# Nanobody variants against a Clostridium DUF3006 protein

The target is a DUF3006 domain-containing protein from Clostridium.

Target sequence: MEKREYIVDRFERDYAILEIESNELISVKRSDIIGNAKEGDILFKKDDFYFIDEEATKLRRENINTIMKGLWEE

Starting nanobody (VHH), numbered sequentially rather than by an antibody scheme: EVQLVESGGGLVQPGGSLTLSCAASGSIGISYVMAWYRQAPGKKRELVAGIAIPESIVYADSVKGRFTISRDNAKNSVYLQMNSLRAEDTAVYYCAVVSESNPSLRHWGQGTLVTVSS

The predicted pose of the binder on its target:
Amino acid sequence: MEKREYIVDRFERDYAILEIESNELISVKRSDIIGNAKEGDILFKKDDFYFIDEEATKLRRENINTIMKGLWEE
Amino acid sequence: EVQLVESGGGLVQPGGSLTLSCAASGSIGISYVMAWYRQAPGKKRELVAGIAIPESIVYADSVKGRFTISRDNAKNSVYLQMNSLRAEDTAVYYCAVVSESNPSLRHWGQGTLVTVSS
């Protein structure tokens, strides 16, 4: 079973722009997001609200850090 | 398929400034790490700067304090502001993207030439 991930791309006024699979973007109201989400956080949707997936967010940031270190090795 | 278009290269005097741009096409989203590399004649290609969303930025020691990398997610673009340019900054500058899902695969632009000369 796959949980759909929503990645915070950016904020525009009262909306968050979220990326979903295949680099598709959607707009959601900031009031529908529970917690203090930031760009790059991974969210999951439950009912009509979006929540920060703390574990997925942590894993993504660790993966990004590894990739950033790899830039020096080309 | 990701396509990268670099722009902003040119001829500039020492001490001058130049802004390089790299626009990514084809719906890359925010799941990419973006970087600038450069290759001077007779030298190996070297990392100049890299950026990931939002808190990760790296610079080569040779450019710290003079170059600033930035990213505009809405435009799928990365920028390199180059100040206090020196002759040794002369190189072809390449934009690169590295996918989070397949980090062994890098996509490269065609390069833009920066010449710093009196």
């Amino acid at each position: 079973m796959e949980k759909r991930e929503y990645i915070v791309d950016r904020f525009e006024r009262d909306y968050a722009i979220l990326e979903i699979e295949s680099n598709e973007l959607i707009s959601v109201k900031r009031s529908d997001i529970i917690g203090n989400a930031k760009e790059g956080d991974i969210l999951f949707k439950k009912d009509d609200f979006y929540f920060i997936d703390e574990e997925a967010t942590k894993l993504r940031r660790e993966n990004i850090n590894t990739i950033m270190k790899g830039l020096w090795e080309e | 398929e990701v396509q990268l278009v670099e722009s902003g290269g040119g001829l500039v005097q020492p001490g001058g400034s130049l802004t390089l741009s790299c626009a990514a096409s084809g719906s890359i989203g925010i799941s990419y790490v973006m970087a600038w590399y450069r290759q001077a004649p007779g030298k190996k290609r070297e990392l100049v700067a890299g950026i990931a969303i939002p808190e990760s930025i790296v610079y080569a020691d040779s450019v710290k304090g003079r170059f600033t990398i930035s990213r505009d997610n809405a435009k799928n673009s990365v920028y390199l502001q180059m100040n206090s340019l020196r002759a040794e900054d002369t190189a072809v500058y390449y934009c690169a993207v590295v996918s989070e899902s397949n980090p062994s695969l890098r996509h490269w632009g065609q390069g833009t030439l920066v010449t710093v000369s009196s």

Every structure and binding effect described here is predicted by computation, not measured.

## Ile30Tyr/Ser56Val

In the starting design, the first reference, CDR1 residue Ile30 rests against target Ile7, Asp9 and Glu19, and CDR2 residue Ser56 against target Met68. Computed binding is essentially unchanged by the pair. Tyr30 gives up Ile7 and Glu19 but hydrogen-bonds to target Glu39, while Val56 adds target Arg61. Gains and losses may cancel, and neither mutation is kept.

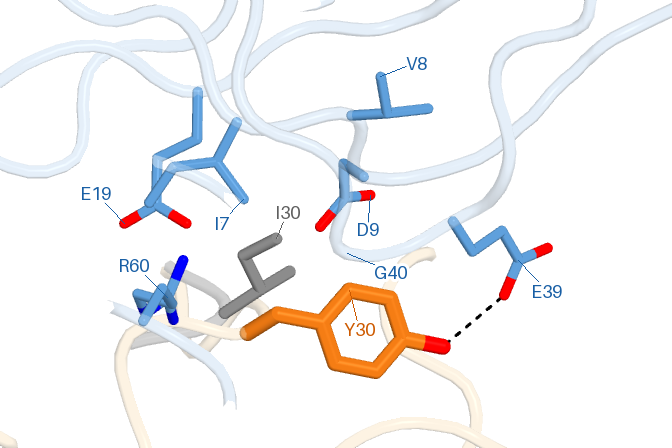
Ile30Tyr near target Ile7, Asp9, Glu19 and Glu39, with the old side chain gray, the new one orange and target residues blue. Throughout, dashed lines are the polar contacts of just the one model drawn; a bond that most other predictions lack is treated as absent in the text.

## Ser27His/Ile30Asn

Ser27 in CDR1 makes a backbone hydrogen bond to target Asn23, and Ile30 covers target Ile7, Asp9 and Glu19. The calculation has no clear preference, so the reference stays. His27 hydrogen-bonds to target Asp9, and Asn30 to the backbone of target Val8 and Asp9. Polar contacts apparently substitute for the lost packing without surpassing it.

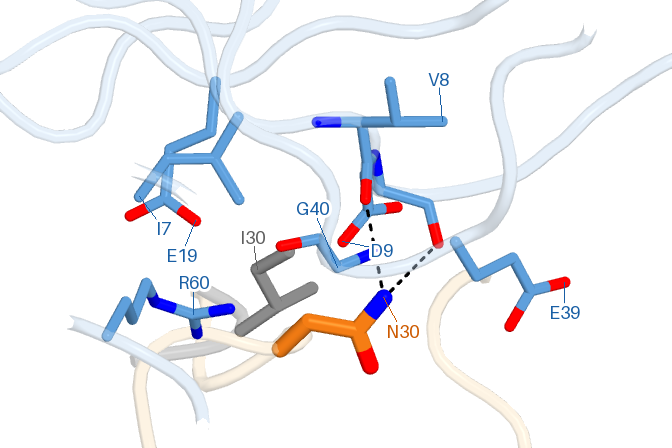
Ile30Asn beside target Ile7, Val8, Asp9 and Arg60.

## Ser56Met/Pro103Phe

Binder Ser56 touches target Met68, and Pro103 in CDR3 touches target Ile67. The variant is expected to bind about as well as the reference and is set aside. Met56 shifts to target Ile64 and Asn65, while Phe103 still meets only Ile67, suggesting that the ring finds little extra surface.

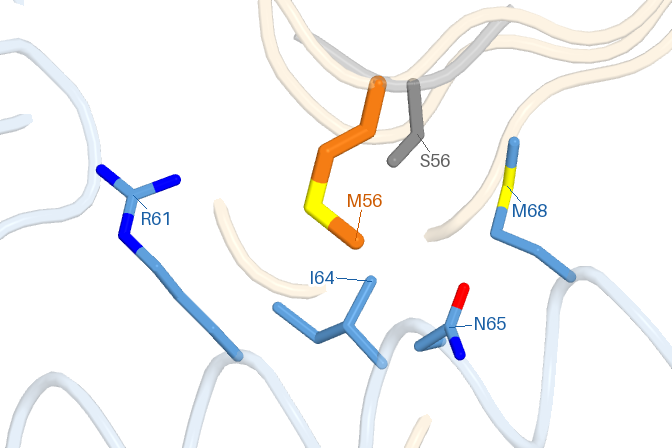
Ser56Met with target Arg61, Ile64, Asn65 and Met68.

## Ile30Asn/Ser56Trp

These mutations replace Ile30, which lies on target Ile7, Asp9 and Glu19, and Ser56, which lies on target Met68. Predicted binding holds level, and the reference stands. Asn30 packs against Asp9 alone, and Trp56 reaches target Ile64 and Asn65. Position 56 seems to have room for a large side chain.

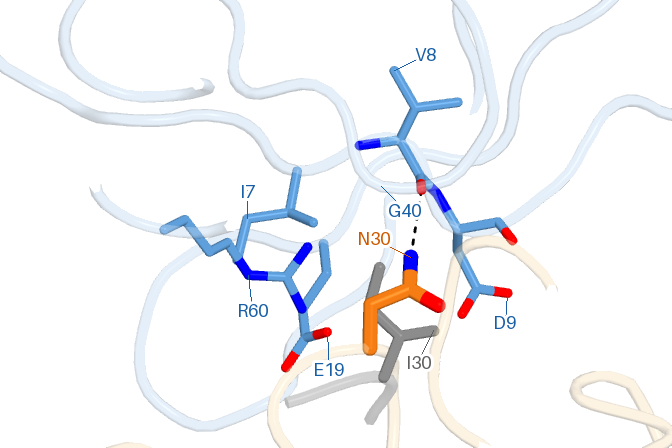
Ile30Asn among target Ile7, Asp9, Glu19 and Arg60.

## Ser31Asp

Ser31 in CDR1 only grazes target Ile7, Glu19 and Arg60. The mutation is neutral in the calculation and is not adopted. Asp31 puts a negative charge near Glu19, which would ordinarily be unfavorable, and the contacts do not explain why no penalty appears.

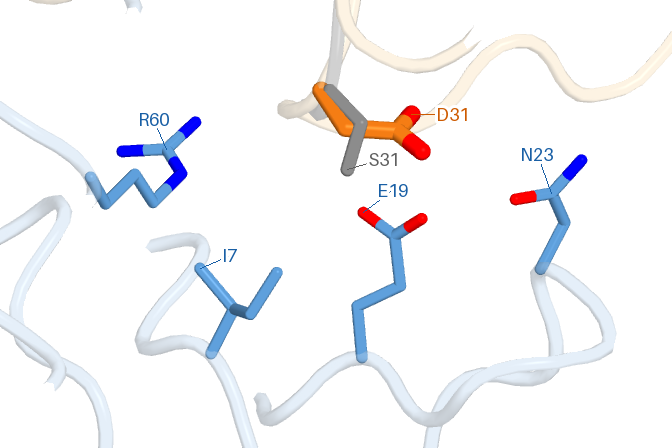
Ser31Asp with target Ile7, Glu19, Asn23 and Arg60.

## Ile51Pro

Ile51 in CDR2 has only marginal contact with target Met68. Proline is predicted to impair binding and is dropped. Although Pro51 meets target Ile64 and Met68, binder Val33 loses target Ile67 and Leu71, and binder Ala35 also loses Leu71. Proline restricts the backbone and removes an amide hydrogen, which may alter how this face sits on the target helix.

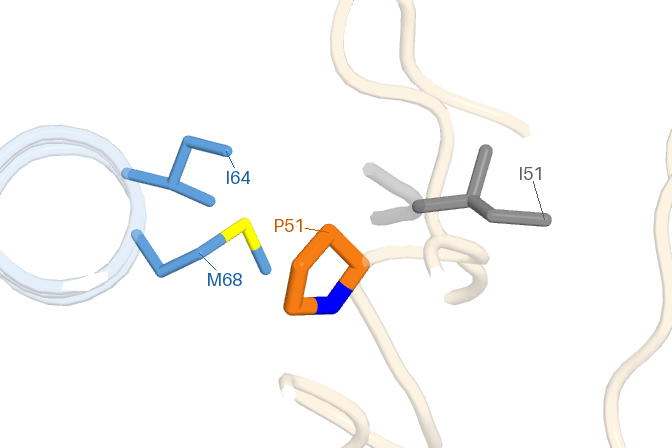
Ile51Pro next to target Ile64 and Met68.

## Glu55Asp

Glu55 in CDR2 forms a salt bridge with target Arg61. Computed binding hardly moves, leaving the reference in place. The shorter Asp55 scarcely reaches Arg61, so the bridge probably contributes little, as is common for charge pairs open to water.

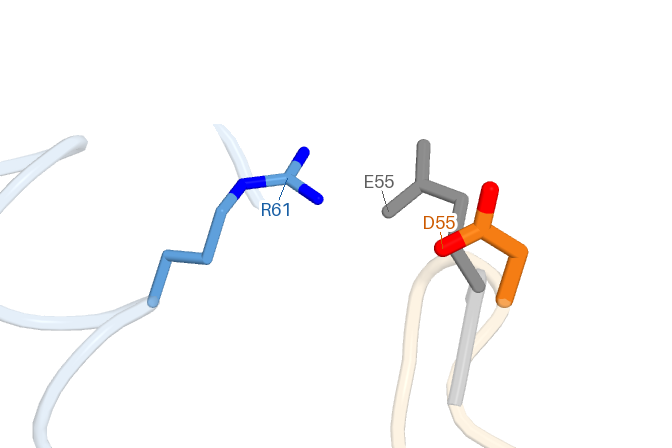
Glu55Asp and target Arg61.

## Gly29Arg/Val33Lys

In CDR1, Gly29 skims target Glu19 and Asn23, while Val33 sits against target Ile67, Met68 and Leu71. The pair is strongly disfavored by the calculation and is discarded. No reliable model of the complex emerges, so new contacts cannot be assigned. Forcing a charged lysine onto a hydrophobic patch is a plausible cause, though Arg29 could also contribute.

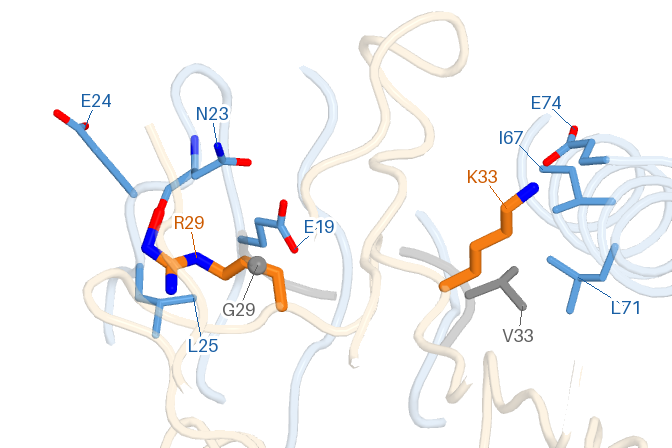
Gly29Arg/Val33Lys with target Glu19, Asn23, Ile67 and Leu71.

## Ile30Val/Arg106Tyr

Binder Ile30 contacts target Ile7, Asp9 and Glu19. Arg106 in CDR3 hydrogen-bonds to the backbone of target Gly70 and leans on target Glu74. Computed binding goes up, and this variant becomes the reference.

Val30 retains Asp9 and a backbone hydrogen bond to Glu19, while Tyr106 lies against target Leu71 and Glu74. Binder Ile53 moves from target Glu39 to Ile64. An aromatic ring covering Leu71 is a likely source of the gain, but this variant does not separate the two mutations.

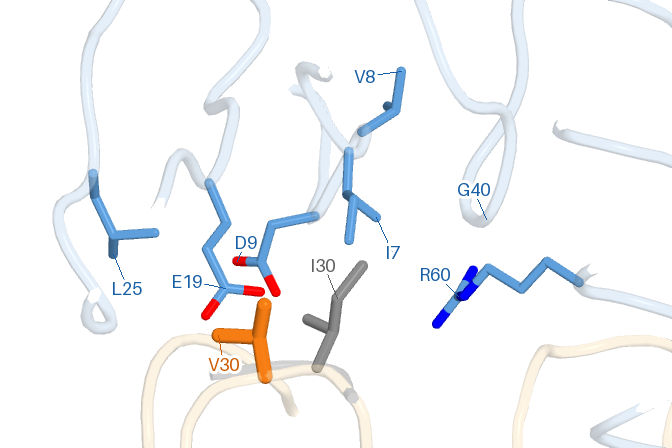
Ile30Val near target Ile7, Asp9, Glu19 and Leu25.

## Val30Asn

Binder Val30 touches target Asp9 and bonds through its backbone to target Glu19. Predicted binding is about the same, so valine stays. Asn30 adds hydrogen bonds to target Arg60 and to the backbone of target Val8 and Asp9. The cost of stripping water from the amide may offset them.

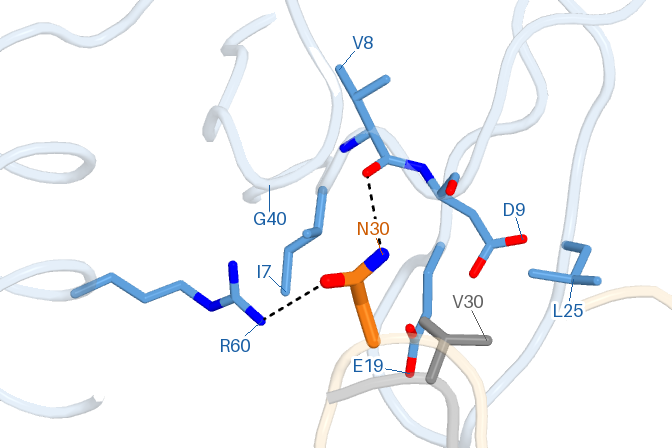
Val30Asn with target Val8, Asp9, Glu19 and Arg60.

## Val30His/Ala52Phe

Binder Val30 rests on target Asp9, and Ala52 in CDR2 lightly brushes target Ile64 and Met68. The calculation rates the variant level with the reference, which is retained. His30 hydrogen-bonds to Asp9, and Phe52 covers target Arg60 and Ile64. Binder Ile53 loses Ile64, so the ring may simply replace a neighbor's contact.

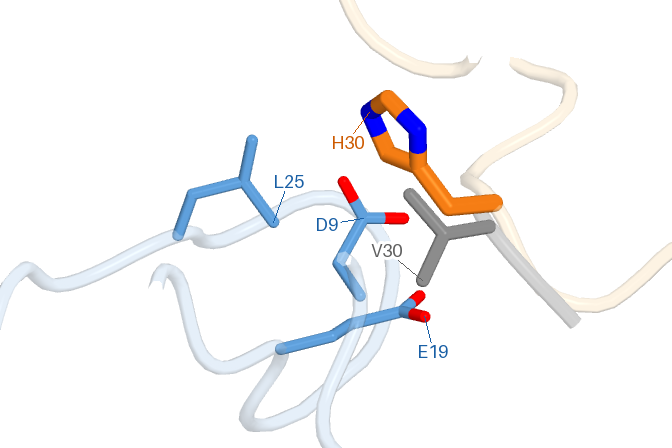
Val30His beside target Asp9, Glu19 and Leu25.

## Ser27Asp/Pro54Ile

Binder Ser27 is now only just in reach of target Asn23, and Pro54 in CDR2 lies against target Glu39. The variant is expected to be a weaker binder and is not kept. Asp27 hydrogen-bonds to Asn23 and Ile54 meets target Arg61 and Ile64, but binder Ser31 and Asn73 lose hydrogen bonds to target Glu19 and Asp9, respectively. A looser CDR2 or added negative charge near an acidic surface could be responsible.

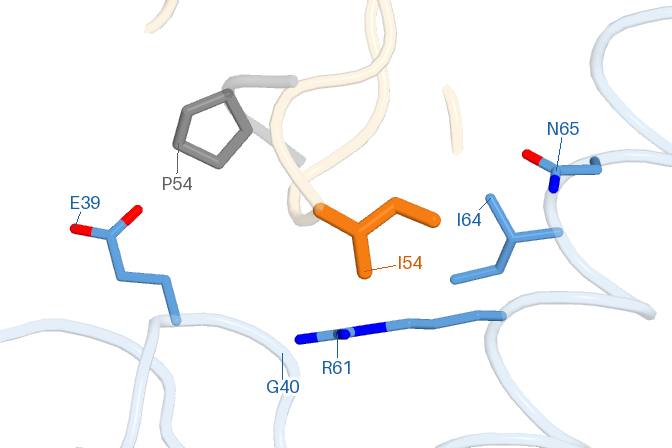
Pro54Ile with target Glu39, Arg61 and Ile64, the old binder superimposed on the new pose.

## Gly50Met/Glu100Gln

Gly50 in CDR2 makes faint contact with target Met68 and Leu71. Glu100 in CDR3 forms a salt bridge with target Arg60 and lies along target Ile64 and Ile67. Computed binding goes down, so the reference is unchanged.

Met50 reaches target Met68, Leu71 and Trp72, but binder Val33 and Ala35 lose Leu71. Gln100 holds Arg60 with a hydrogen bond in place of the salt bridge. Crowding at the helix, the lost charge or both may explain the decline.

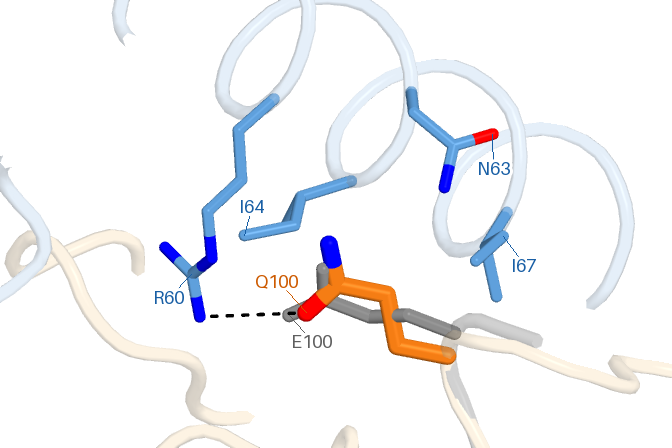
Glu100Gln with target Arg60, Asn63, Ile64 and Ile67.

## Ser31Val

Binder Ser31 hydrogen-bonds to target Glu19 in the reference. No appreciable change in binding is predicted, and serine remains. Val31 has no lasting contact with the target, but neighboring binder Tyr32 gains target Arg60, Ile64 and Ile67. The loop appears to compensate by rearranging.

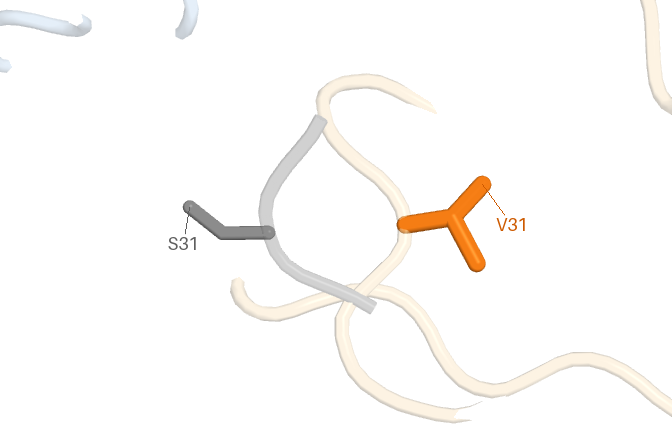
Ser31Val, with the old binder superimposed on the new pose and no target residue near enough to draw.

## Val33Ile/Ser56Met

Binder Val33 contacts target Ile67, Met68 and Leu71, while Ser56 only skirts target Ile64, Asn65 and Met68. The pair is predicted to improve binding, and both mutations enter the reference.

Ile33 keeps valine's partners and adds Ile64, which Met56 also touches. Fuller hydrophobic coverage of the helix is the likely benefit. Met56 brought no predicted gain alongside Phe103, which hints at a role for Ile33, but neither mutation is tested alone.

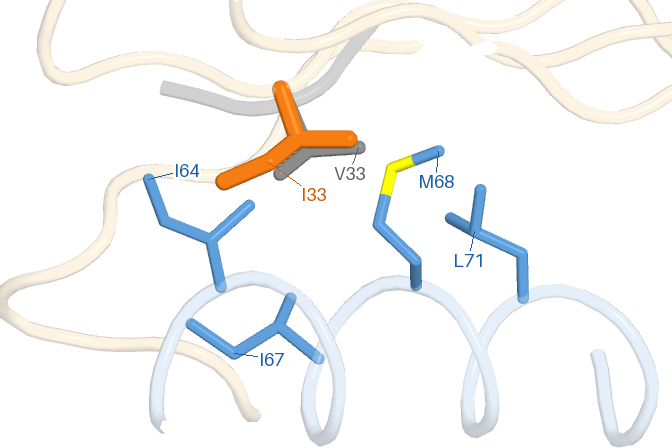
Val33Ile against target Ile64, Ile67, Met68 and Leu71.

## Tyr59Leu/Tyr106His

Tyr59 in CDR2 sits at the fringe of target Trp72, and binder Tyr106 covers target Leu71 and Glu74. The calculation disfavors this variant, and both tyrosines stay. Leu59 remains peripheral, while His106 keeps Glu74 but loses Leu71. Binder Ala35 and Val58 also lose Leu71 and Trp72, respectively. Either mutation could be loosening the packing at this end of the helix.

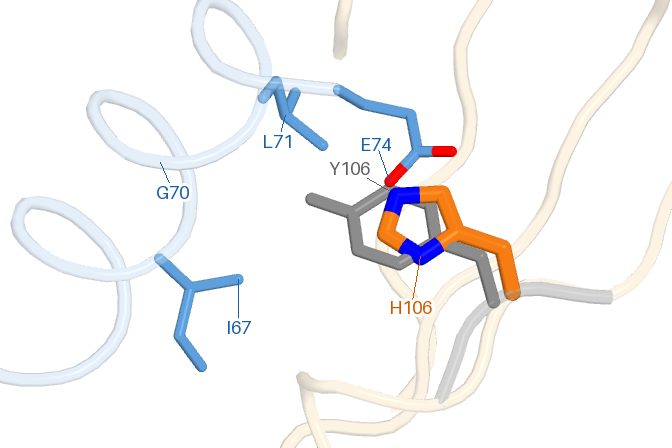
Tyr106His near target Ile67, Gly70, Leu71 and Glu74.

## Val30Trp/Ser31Lys

Binder Val30 now touches target Ile7, Asp9 and Glu19, with backbone hydrogen bonds to target Asp9, Glu19 and Arg60. Binder Ser31 also hydrogen-bonds to Glu19. Computed binding falls, and the pair is rejected.

Trp30 extends to target Glu39 and Gly40, and Lys31 lies along Ile7 and Glu19 without forming a salt bridge. Both positions lose their hydrogen bonds to Glu19, suggesting that the two large side chains together disturb the loop's fit.

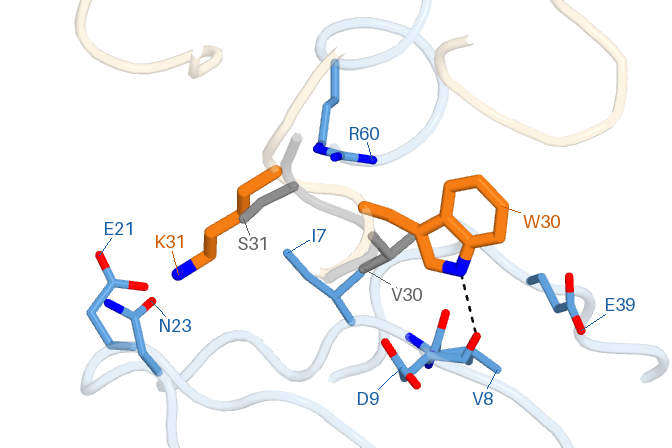
Val30Trp/Ser31Lys with target Ile7, Val8, Asp9, Glu39 and Arg60.

## Tyr106Ala

This mutation removes the binder ring that lies on target Leu71 and Glu74. A weaker binder is expected, so Tyr106 is retained. Ala106 makes no persistent contact, and contacts elsewhere are unchanged. The single mutation supports the inference that the tyrosine's own packing matters.

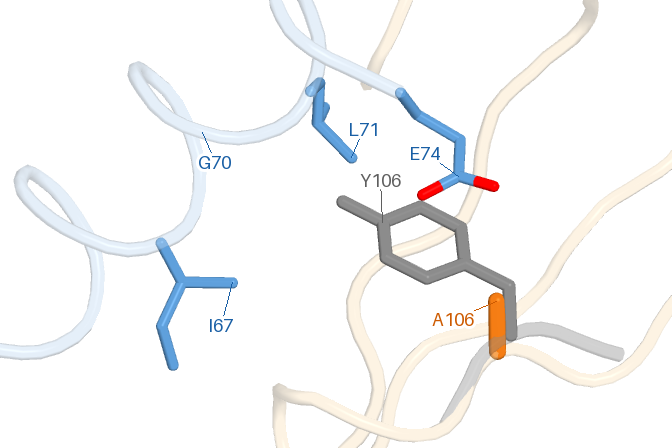
Tyr106Ala with target Ile67, Gly70, Leu71 and Glu74.

## Gly29Thr

Binder Gly29 makes only glancing contact with target Asp9 and Glu19. Threonine is favored by the calculation and is carried forward. Thr29 hydrogen-bonds to Glu19 and packs against both it and target Leu25, although binder Val30 loses its backbone bond to Glu19. With a hydroxyl and a methyl group, threonine seems suited to this mixed acidic and nonpolar spot, and it may also stiffen the loop.

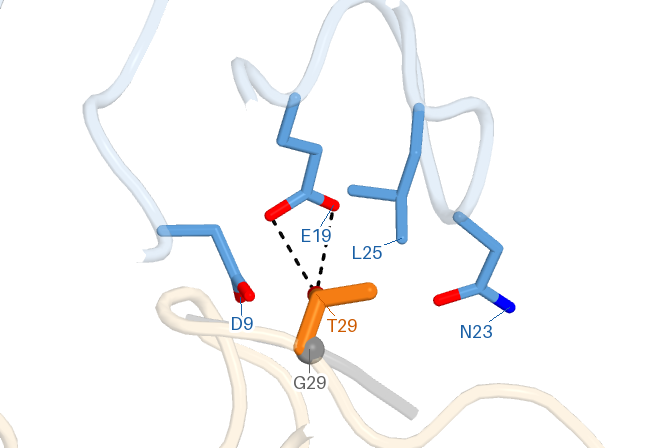
Gly29Thr among target Asp9, Glu19, Asn23 and Leu25.

## Gly29Thr/Ile30Val/Val33Ile/Ser56Met/Arg106Tyr

The best design overall combines these five mutations. It is predicted to bind far better than the starting nanobody, and its interface is modelled with confidence.

Final sequence: EVQLVESGGGLVQPGGSLTLSCAASGSITVSYIMAWYRQAPGKKRELVAGIAIPEMIVYADSVKGRFTISRDNAKNSVYLQMNSLRAEDTAVYYCAVVSESNPSLYHWGQGTLVTVSS

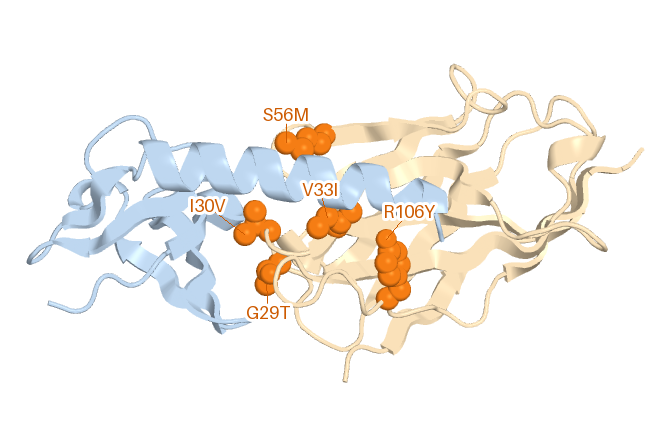
The whole final complex, with the target pale blue, the binder pale orange and side chains that differ from the start as orange spheres.

The predictions favor hydrophobic coverage of the target's helical face at Ile64, Ile67, Met68, Leu71 and Trp72. Binder Ile33 supplies a branched aliphatic side chain at the center, supported by Ala35, Leu47, Ala52, Met56, Val58, Ala60 and Pro103. At binder position 106, they favor a tyrosine ring spanning target Leu71 and Glu74, with framework Tyr37 and Trp108 also meeting Glu74. Binder Glu100 keeps an acidic partner on target Arg60, though its contribution is never isolated.

On the target strands around Asp9, Glu19 and Leu25, the predictions favor a compact CDR1 able to hydrogen-bond, with Thr29 the clearest single gain. Binder positions 30 and 56 accept varied side chains, and extra hydrogen bonds at position 30 bring no computed advantage.

The changes to avoid, by these predictions, are proline at binder position 51 and alanine at 106, along with several pairs whose members are not separated: positive charges at 29 and 33, large residues at both 30 and 31, Ser27Asp/Pro54Ile, Gly50Met/Glu100Gln and Tyr59Leu/Tyr106His. The most frequent warning sign is lost packing on target Leu71, which accompanies weaker predicted binding even when new contacts form elsewhere.